Researcher: Let's open on a minibinder of 79 residues and its target, GDP-mannose pyrophosphatase from Planctomycetota. How does the starting design sit?
Target: MSENVELLLETSRFRVVEHILSTGEGKNSLRRQVIEHPGSVAIIPLLEGDRVCLIRNFRIAVEKTLIELPAGTIDPPESPANTAERELQEETGYLAERWLGLPGFYLSPGILHERMHLFVADHLTAGPTARESGEEIENLIVPWDDAVAMVLSGEIEDAKTVVGILLWDRLRKG
Starting design: RDLFEEFAYGNVILEIVEEDRSNLKVAKKFAESKGMIVNEEITDPEDFLNRMFAFLLVKGESGEQIFDEFLEFKEEYNQ

Here is the predicted structure of the unmutated complex.
Amino acid sequence: MSENVELLLETSRFRVVEHILSTGEGKNSLRRQVIEHPGSVAIIPLLEGDRVCLIRNFRIAVEKTLIELPAGTIDPPESPANTAERELQEETGYLAERWLGLPGFYLSPGILHERMHLFVADHLTAGPTARESGEEIENLIVPWDDAVAMVLSGEIEDAKTVVGILLWDRLRKG
Amino acid sequence: RDLFEEFAYGNVILEIVEEDRSNLKVAKKFAESKGMIVNEEITDPEDFLNRMFAFLLVKGESGEQIFDEFLEFKEEYNQ
């Protein structure tokens, strides 16, 4: 089936395309705009003492600092798993010895084709970058139950972070 | 209980699928027999198995139970 797709905008970070869909009998077309994106990873970094490493991340789109899981865009041809290792170190300074993939999800598929790949990591150790830089990463390390409480109170407003914390909480409680 | 260890049983099933890709179909039929609604568009074996394990662990099975039941299902499927 040949699709009518037109490029509307291209930036270094994403593309906007328009799908032109026939409406039957050939009278009018429906136009649906989609933001194309290479996909993302999010990491739940677990520390000893039943703690989790979150970050404070300023988000220009909403003009405020959000509490989030470490996350980043996949840079093809890099795999989601390798992206997760790279982004964890870049944003938090941690390396992890154990990794687990969880079910992924879409963030806002009515307009955005972005697949979120979710991971859990533990047995964390400080990486070289964290020890040398310090200023580029603002970690927020909290007890797991406090992270859950922040989701429930609405203090955490970032969707991937809400999903990740609640999904893992449900899995670990059996 | 250590969820990393429970999910690790899926790595053994992954090896079985990587040796013979027809076993991905068997794993999907197994998941259906356990009540999972299977998304046929998921073709990556590791992604599928992680989803299947998450589904079954939440329903109260252990990773070892899932593995043992899969082997039994696979044997019956191939008869």

Modeller: First, a caution: the structures and binding outcomes we discuss are all computed, and none has been measured. In the model, the binder lays two helices against the target. Near its start, the binder's Asp2 forms a salt bridge with target Arg98, while Leu3 rests on target Trp168, Leu171 and Arg172. Phe4, in the first helix, is the most buried contact, among target Arg98, Trp99, Leu100, Val120, Ala121, Asp122 and Trp168. Phe7 follows on target Leu100 and Leu102. From the third helix, Asn50 hydrogen-bonds to the backbone of target Gly101, Arg51 and Ala54 touch target Pro103, and Val58 meets target Leu171. Arg51 also lies close to target Arg115, which carries the same charge. This design is the first running best.

Researcher: Predict the consequence of Phe7 to Asn, Asn50 to Leu and Ala54 to Tyr, made together, for target engagement.

Modeller: Probably no change in predicted engagement, so the running best stays. Asn7 keeps target Leu100 but gives up Leu102, which Leu50 now touches instead. Leu50 cannot make the old side-chain hydrogen bond to target Gly101, but Tyr54 makes one to that same backbone and also reaches target Leu102, Pro103 and Leu171. Perhaps these gains and losses offset each other; the three mutations can't be separated here.

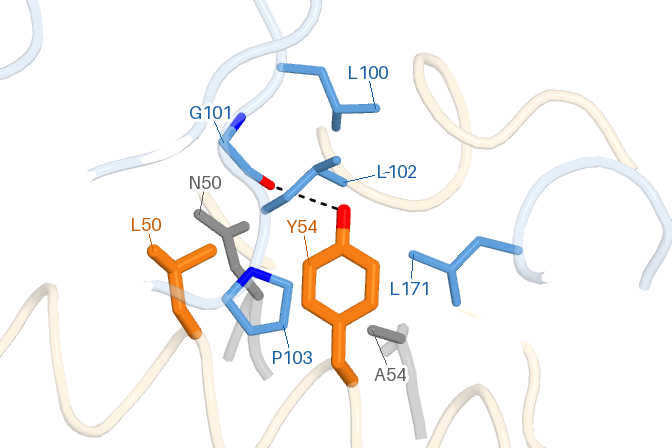
Ala54 to Tyr and Asn50 to Leu in close-up, with the old side chains gray, the new ones orange and target residues Leu100, Gly101, Leu102, Pro103 and Leu171 blue. Only one of the repeated predictions is pictured each time, with dashes for its possible hydrogen bonds; the description keeps to bonds found in a majority of the models.

Researcher: Take the starting design again, with only Ala54 to Val in the third helix. Is predicted binding better, or not?

Modeller: Not better; it's predicted to be unchanged, and the starting design remains the running best. Ala54 touches target Pro103, and Val54 keeps that contact while adding target Leu171. The likely reading is that a slightly larger greasy side chain fits here without adding much.

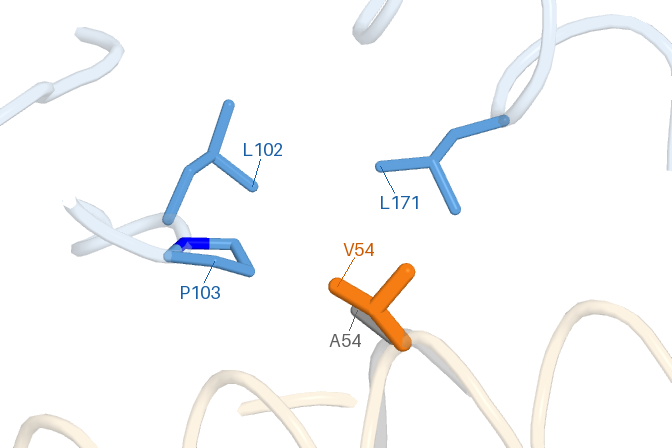
Ala54 to Val in close-up, beside target residues Leu102, Pro103 and Leu171.

Researcher: We're deciding which designs to keep. Should Phe4 to Gln, Phe7 to Leu and Arg51 to Phe, combined, bind worse than the running best?

Modeller: Yes, far worse, by prediction, so this design is dropped. The model finds no dependable placement for any of the three new side chains. What is at stake is clearer: Phe4's broad contact with the target, Phe7's hold on target Leu100 and Leu102, and Arg51's touch on target Pro103. Polar Gln is probably a poor stand-in for Phe4 in such a greasy pocket, though the trio doesn't show which mutation does the damage.

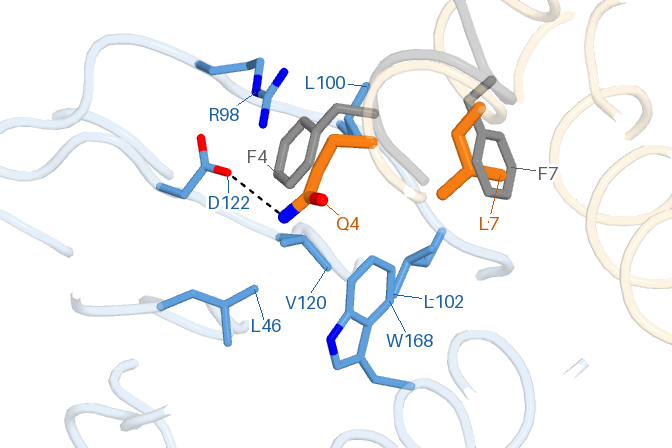
Phe4 to Gln and Phe7 to Leu in close-up, with target residues Leu46, Arg98, Leu100, Leu102, Val120, Asp122 and Trp168.

Researcher: Describe how the design with Asp2 to Thr and Phe7 to Leu binds the target compared with the running best.

Modeller: It is predicted to bind more weakly, and the starting design is kept. Asp2 sits in the loop before the first helix, paired with target Arg98; Thr has no charge, so it can't form that salt bridge. Leu7 is smaller than Phe and lacks its aromatic ring. Either loss could contribute, but neither new side chain is placed with confidence.

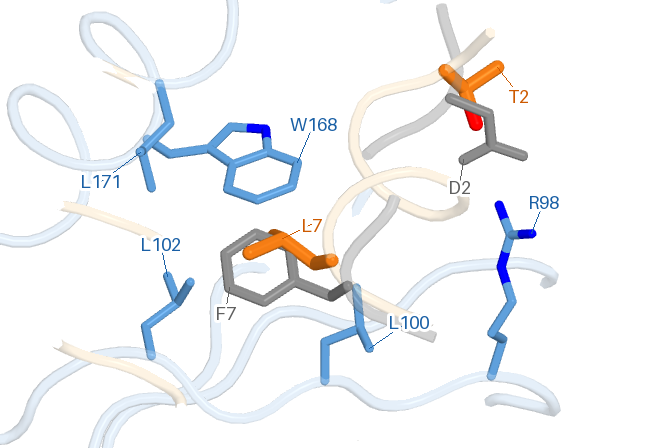
Phe7 to Leu and Asp2 to Thr in close-up, with target residues Arg98, Leu100, Leu102, Trp168 and Leu171.

Researcher: Evaluate the effect of Asp2 to Glu with Leu3 to Phe on the binder's affinity for the target.

Modeller: Predicted affinity decreases, and by a large margin, so the running best doesn't change. Glu2 keeps the negative charge that faces target Arg98, but on a longer side chain. Phe3 replaces a Leu that rests on target Trp168, Leu171 and Arg172, and it is bulkier. Size is a plausible problem at one or both positions, but with both side chains poorly resolved in the model, that stays a guess.

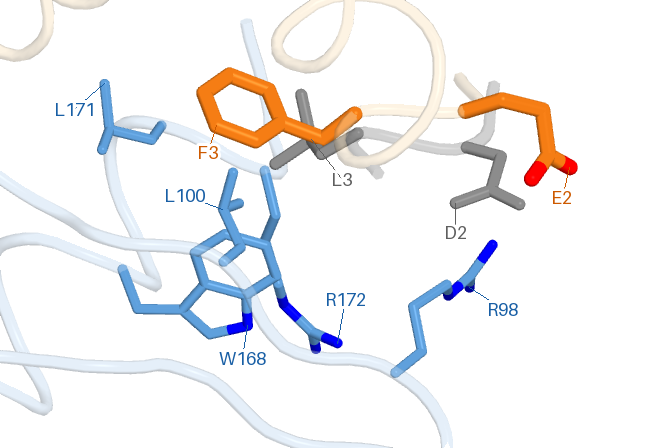
Leu3 to Phe and Asp2 to Glu in close-up, with target residues Arg98, Leu100, Trp168, Leu171 and Arg172.

Researcher: Predict the consequence of Leu3 to Tyr and Arg51 to Lys, still on the starting design, for target engagement.

Modeller: Probably weaker engagement, so this pair isn't carried forward. The contacts don't explain it. Tyr3 holds on to target Trp168, Leu171 and Arg172, and even gains hydrogen bonds to the backbone of target Leu171 and Gly174. Lys51 still touches target Pro103 and, like Arg, puts a positive charge near target Arg115. More contacts on paper don't guarantee a better prediction.

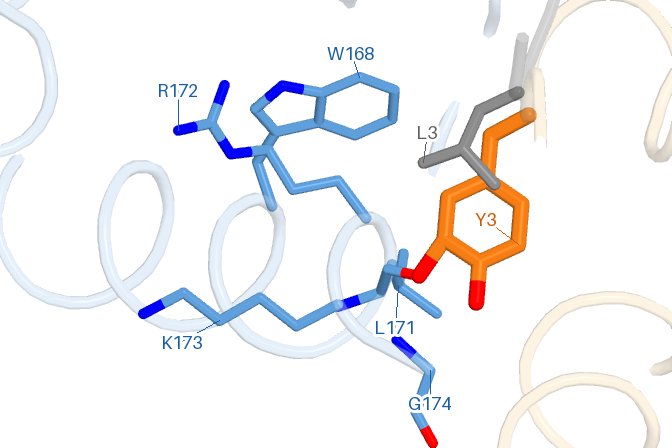
Leu3 to Tyr in close-up, with target residues Trp168, Leu171, Arg172, Lys173 and Gly174.

Researcher: What about Asp2 to Trp, Leu3 to Trp and Val58 to Thr together? Is predicted binding better, or not?

Modeller: Not. It's predicted to be far worse, and the starting design still leads. Trp2 has no charge to offer target Arg98, Trp3 is much larger than the Leu it replaces, and Thr58 is more polar than the Val that touches target Leu171. Any of these could hurt. The model is unsure where all three side chains go, so the blame can't be divided.

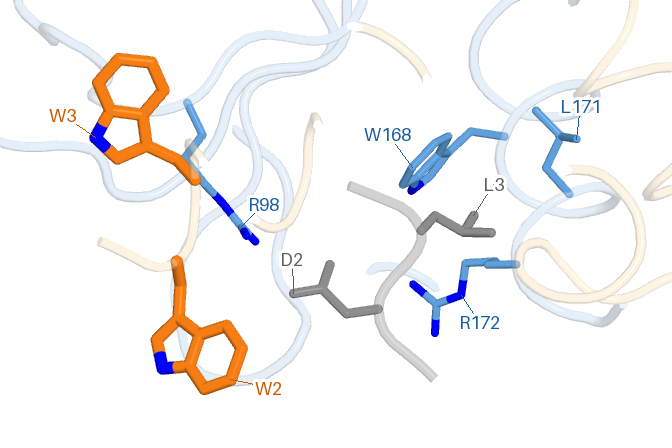
Leu3 to Trp and Asp2 to Trp, laid onto the earlier design's pose, with target residues Arg98, Trp168, Leu171 and Arg172.

Researcher: Should a design with Phe7 to Gln and Asn50 to Val bind the target worse than the running best?

Modeller: Yes, worse than the running best, according to the prediction, so it isn't kept. Phe7 gives up an aromatic side chain against target Leu100 and Leu102 for a polar one. Val50 can't replace Asn50's side-chain hydrogen bond to the backbone of target Gly101. Both losses are plausible causes, but neither is isolated, and the new positions are uncertain.

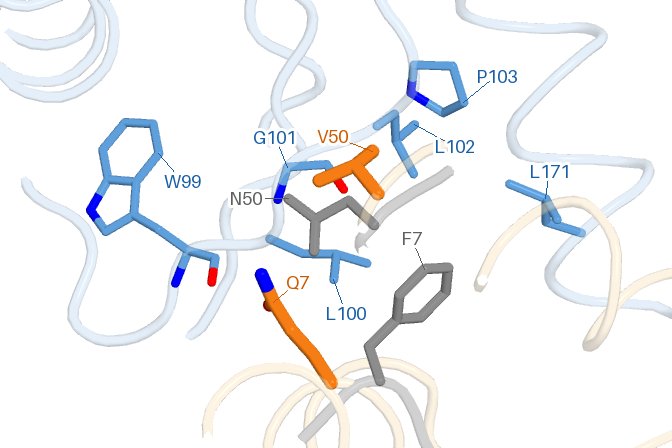
Asn50 to Val and Phe7 to Gln in close-up, with target residues Trp99, Leu100, Gly101, Leu102, Pro103 and Leu171.

Researcher: Now a single mutation in the third helix, Arg51 to Ala. How does this design bind compared with the running best?

Modeller: It is predicted to bind more tightly, and it becomes the running best. Arg51 leans on target Pro103 while sitting near the like-charged target Arg115. Ala51 makes only slight contact with that proline, so the gain doesn't come from added packing. Removing the charge repulsion is the likely reason.

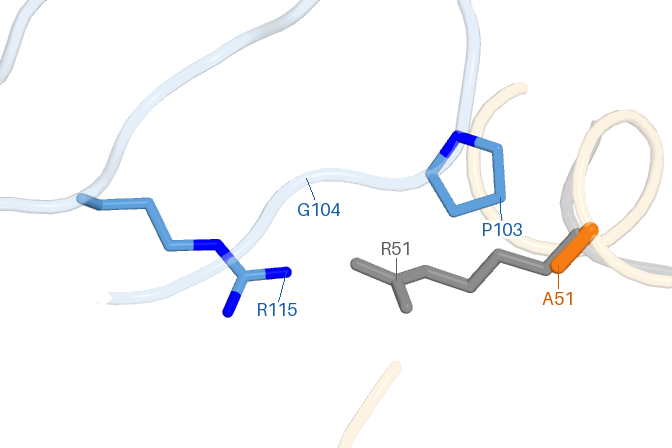
Arg51 to Ala in close-up, with target residues Pro103, Gly104 and Arg115.

Researcher: With Ala51 in place, evaluate the effect of Val58 to Leu on affinity.

Modeller: No discernible effect on predicted affinity, so the Ala51 design stays the running best. Leu58 reaches target Arg170 and Gly174 as well as Leu171. Elsewhere, the binder's Asp47 picks up a salt bridge with target Arg115, while Asn50 loses its hydrogen bond to target Gly101 and touches target Leu102. The gains and losses may roughly cancel.

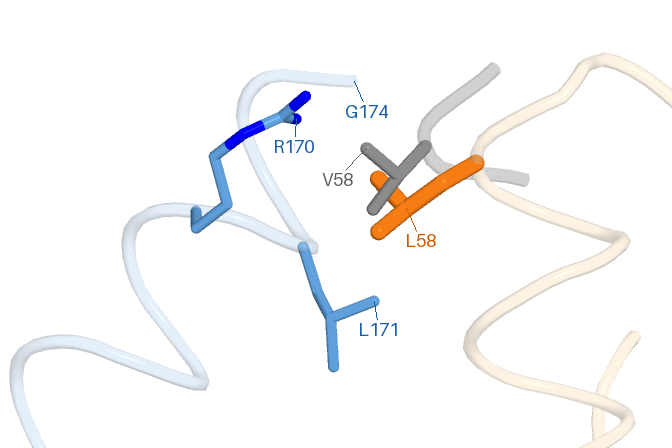
Val58 to Leu in close-up, with target residues Arg170, Leu171 and Gly174.

Researcher: Predict the consequence of Phe7 to Leu, this time alone on the Ala51 design, for target engagement.

Modeller: Probably weaker engagement, and the Ala51 design is kept. Here the mutation stands by itself. Both Phe7 and Leu7 touch target Leu100, so the list of contacts at this position doesn't change; the loss of the larger aromatic side chain is a reasonable inference. Asn50's hydrogen bond to target Gly101 and Val58's contact with target Leu171 also disappear, despite a new salt bridge from Asp47 to target Arg115.

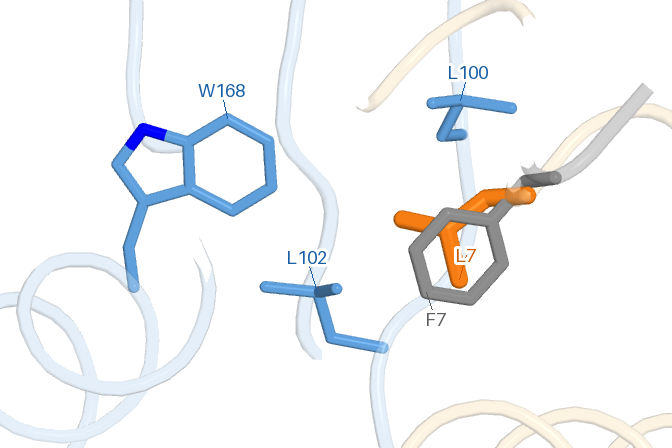
Phe7 to Leu in close-up, with target residues Leu100, Leu102 and Trp168.

Researcher: Still on the Ala51 design, combine Asp47 to Glu, Ala51 to Ser and Val58 to Leu. Is predicted binding better, or not?

Modeller: Better, yes, by prediction, and this is the new running best. Asp47 has no steady contact in the previous best, whereas Glu47 forms a salt bridge with target Arg115 and a hydrogen bond to target His117. Ser51 rests on target Pro103, and Leu58 on target Arg170 and Leu171. Since Val58 to Leu alone makes no difference on the same background, the gain probably needs Glu47, Ser51 or both. Opposite charges make Glu47 a sensible candidate.

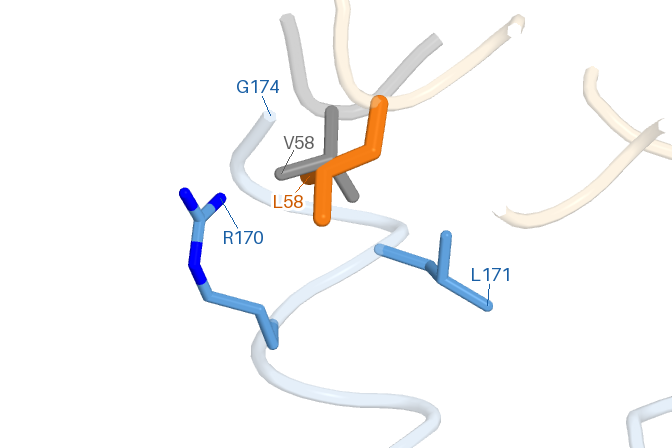
Val58 to Leu in close-up, in the combined design, with target residues Arg170, Leu171 and Gly174.

Researcher: Should Ile42 to Leu with Glu61 to Tyr, added to that design, bind worse than the running best?

Modeller: No, it should bind better, on the model's prediction, and both mutations are carried forward. The contacts don't say why. Both positions are in loops; residue 42 only grazes target Arg115 before and after, and residue 61 has no steady target contact either way. The pair is not split, so neither mutation can claim the gain.

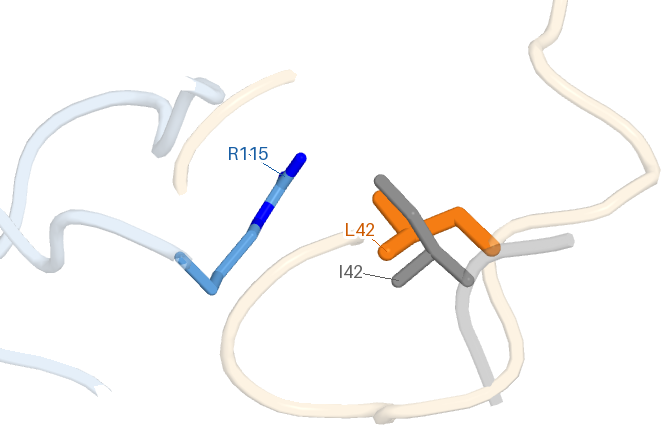
Ile42 to Leu in close-up, with target residue Arg115.

Researcher: Describe how Asp2 to Glu, Phe4 to Trp and Glu47 to Asn, made together on this newest design, bind compared with the running best.

Modeller: The combination is predicted to bind far more weakly, so none of it is kept. Glu2 retains the salt bridge with target Arg98, and Trp4 touches the same target residues as Phe4: Arg98, Trp99, Leu100, Val120, Ala121 and Asp122. The visible loss is at position 47, where neutral Asn gives up the salt bridge with target Arg115 and the contacts with target His117 for a hydrogen bond to the backbone of target Gly104. That may be much of the cause, though Trp4's extra bulk could matter too.

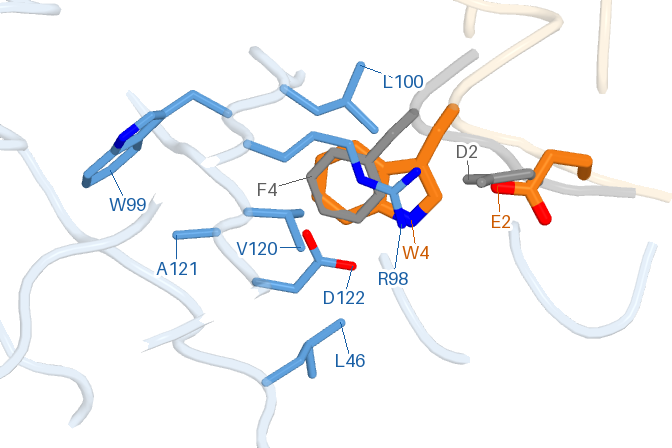
Phe4 to Trp and Asp2 to Glu in close-up, with target residues Leu46, Arg98, Trp99, Leu100, Val120, Ala121 and Asp122.

Researcher: And Glu47 to Lys alone? Evaluate its effect on affinity.

Modeller: Predicted affinity decreases sharply, and the running best stands. Lys47 reverses the charge facing target Arg115 and has no steady target contact, so repulsion is the likely reason. The binder's Asn50 also loses target Gly101 and Leu102, and Ala54 loses target Leu171, while Phe4 gains target Trp168.

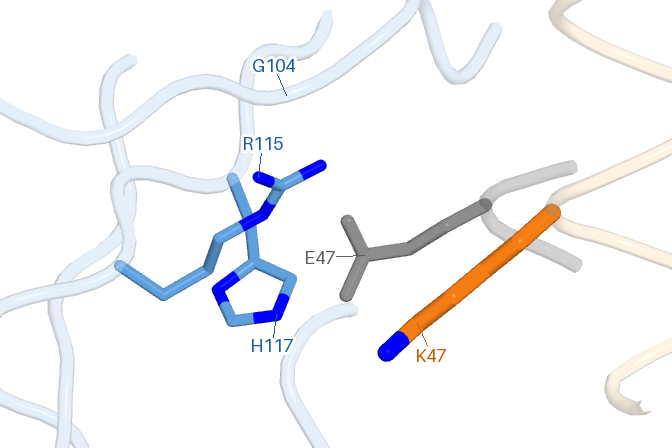
Glu47 to Lys in close-up, with target residues Gly104, Arg115 and His117.

Researcher: Which design is the overall best, then?

Modeller: The one carrying Leu42, Glu47, Ser51, Leu58 and Tyr61, which is predicted to bind far better than the starting design.
Final design: RDLFEEFAYGNVILEIVEEDRSNLKVAKKFAESKGMIVNEELTDPEEFLNSMFAFLLLKGYSGEQIFDEFLEFKEEYNQ

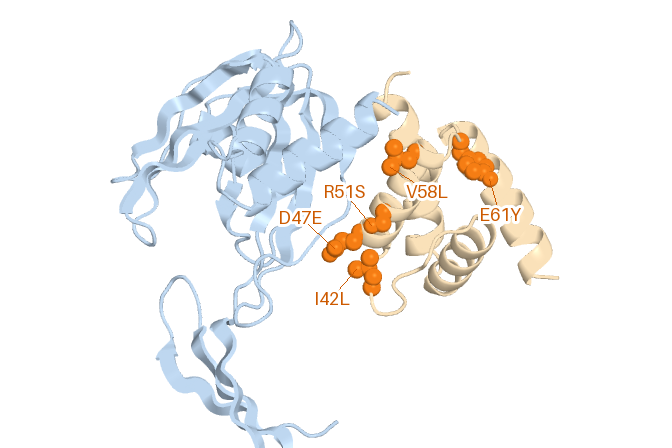
The whole final complex, with the target pale blue, the binder pale orange and the side chains that differ from the start shown as orange spheres.

Researcher: What does this target want from a binder?

Modeller: The predictions favor a greasy first helix flanked by negative charges. At position 4, they favor keeping Phe among target Arg98, Trp99, Leu100, Val120, Ala121 and Asp122; designs with Gln or Trp there fare far worse, though always alongside other mutations. At position 7, Phe is preferred to Leu, which is weaker even alone. Asn7 is tolerated in one combination, so the aromatic ring isn't an absolute requirement. At position 3, Leu suits target Trp168, Leu171 and Arg172, and every design with an aromatic replacement does worse, again in company.

Researcher: And the charges?

Modeller: Asp2 pairs with target Arg98, and no design that changes it improves, though it is never tested alone. Glu47 has firmer support: it faces target Arg115 and His117, and reversing its charge is costly by itself. At position 51, a small side chain, Ala or Ser, is favored near target Pro103, and a positive charge beside target Arg115 is best avoided.

Researcher: Where is there more freedom?

Modeller: In the rest of the third helix. Position 54 accepts Ala or Val against target Pro103 and Leu171, and Tyr in one combination. Position 58 takes Val or Leu against target Leu171, while Thr appears only in a failed trio. Asn50 lies against target Gly101 and Leu102; Leu is tolerated there in one combination, and Val appears in a weaker one. Leu42 and Tyr61 are worth keeping as a pair, but for reasons the contacts leave open.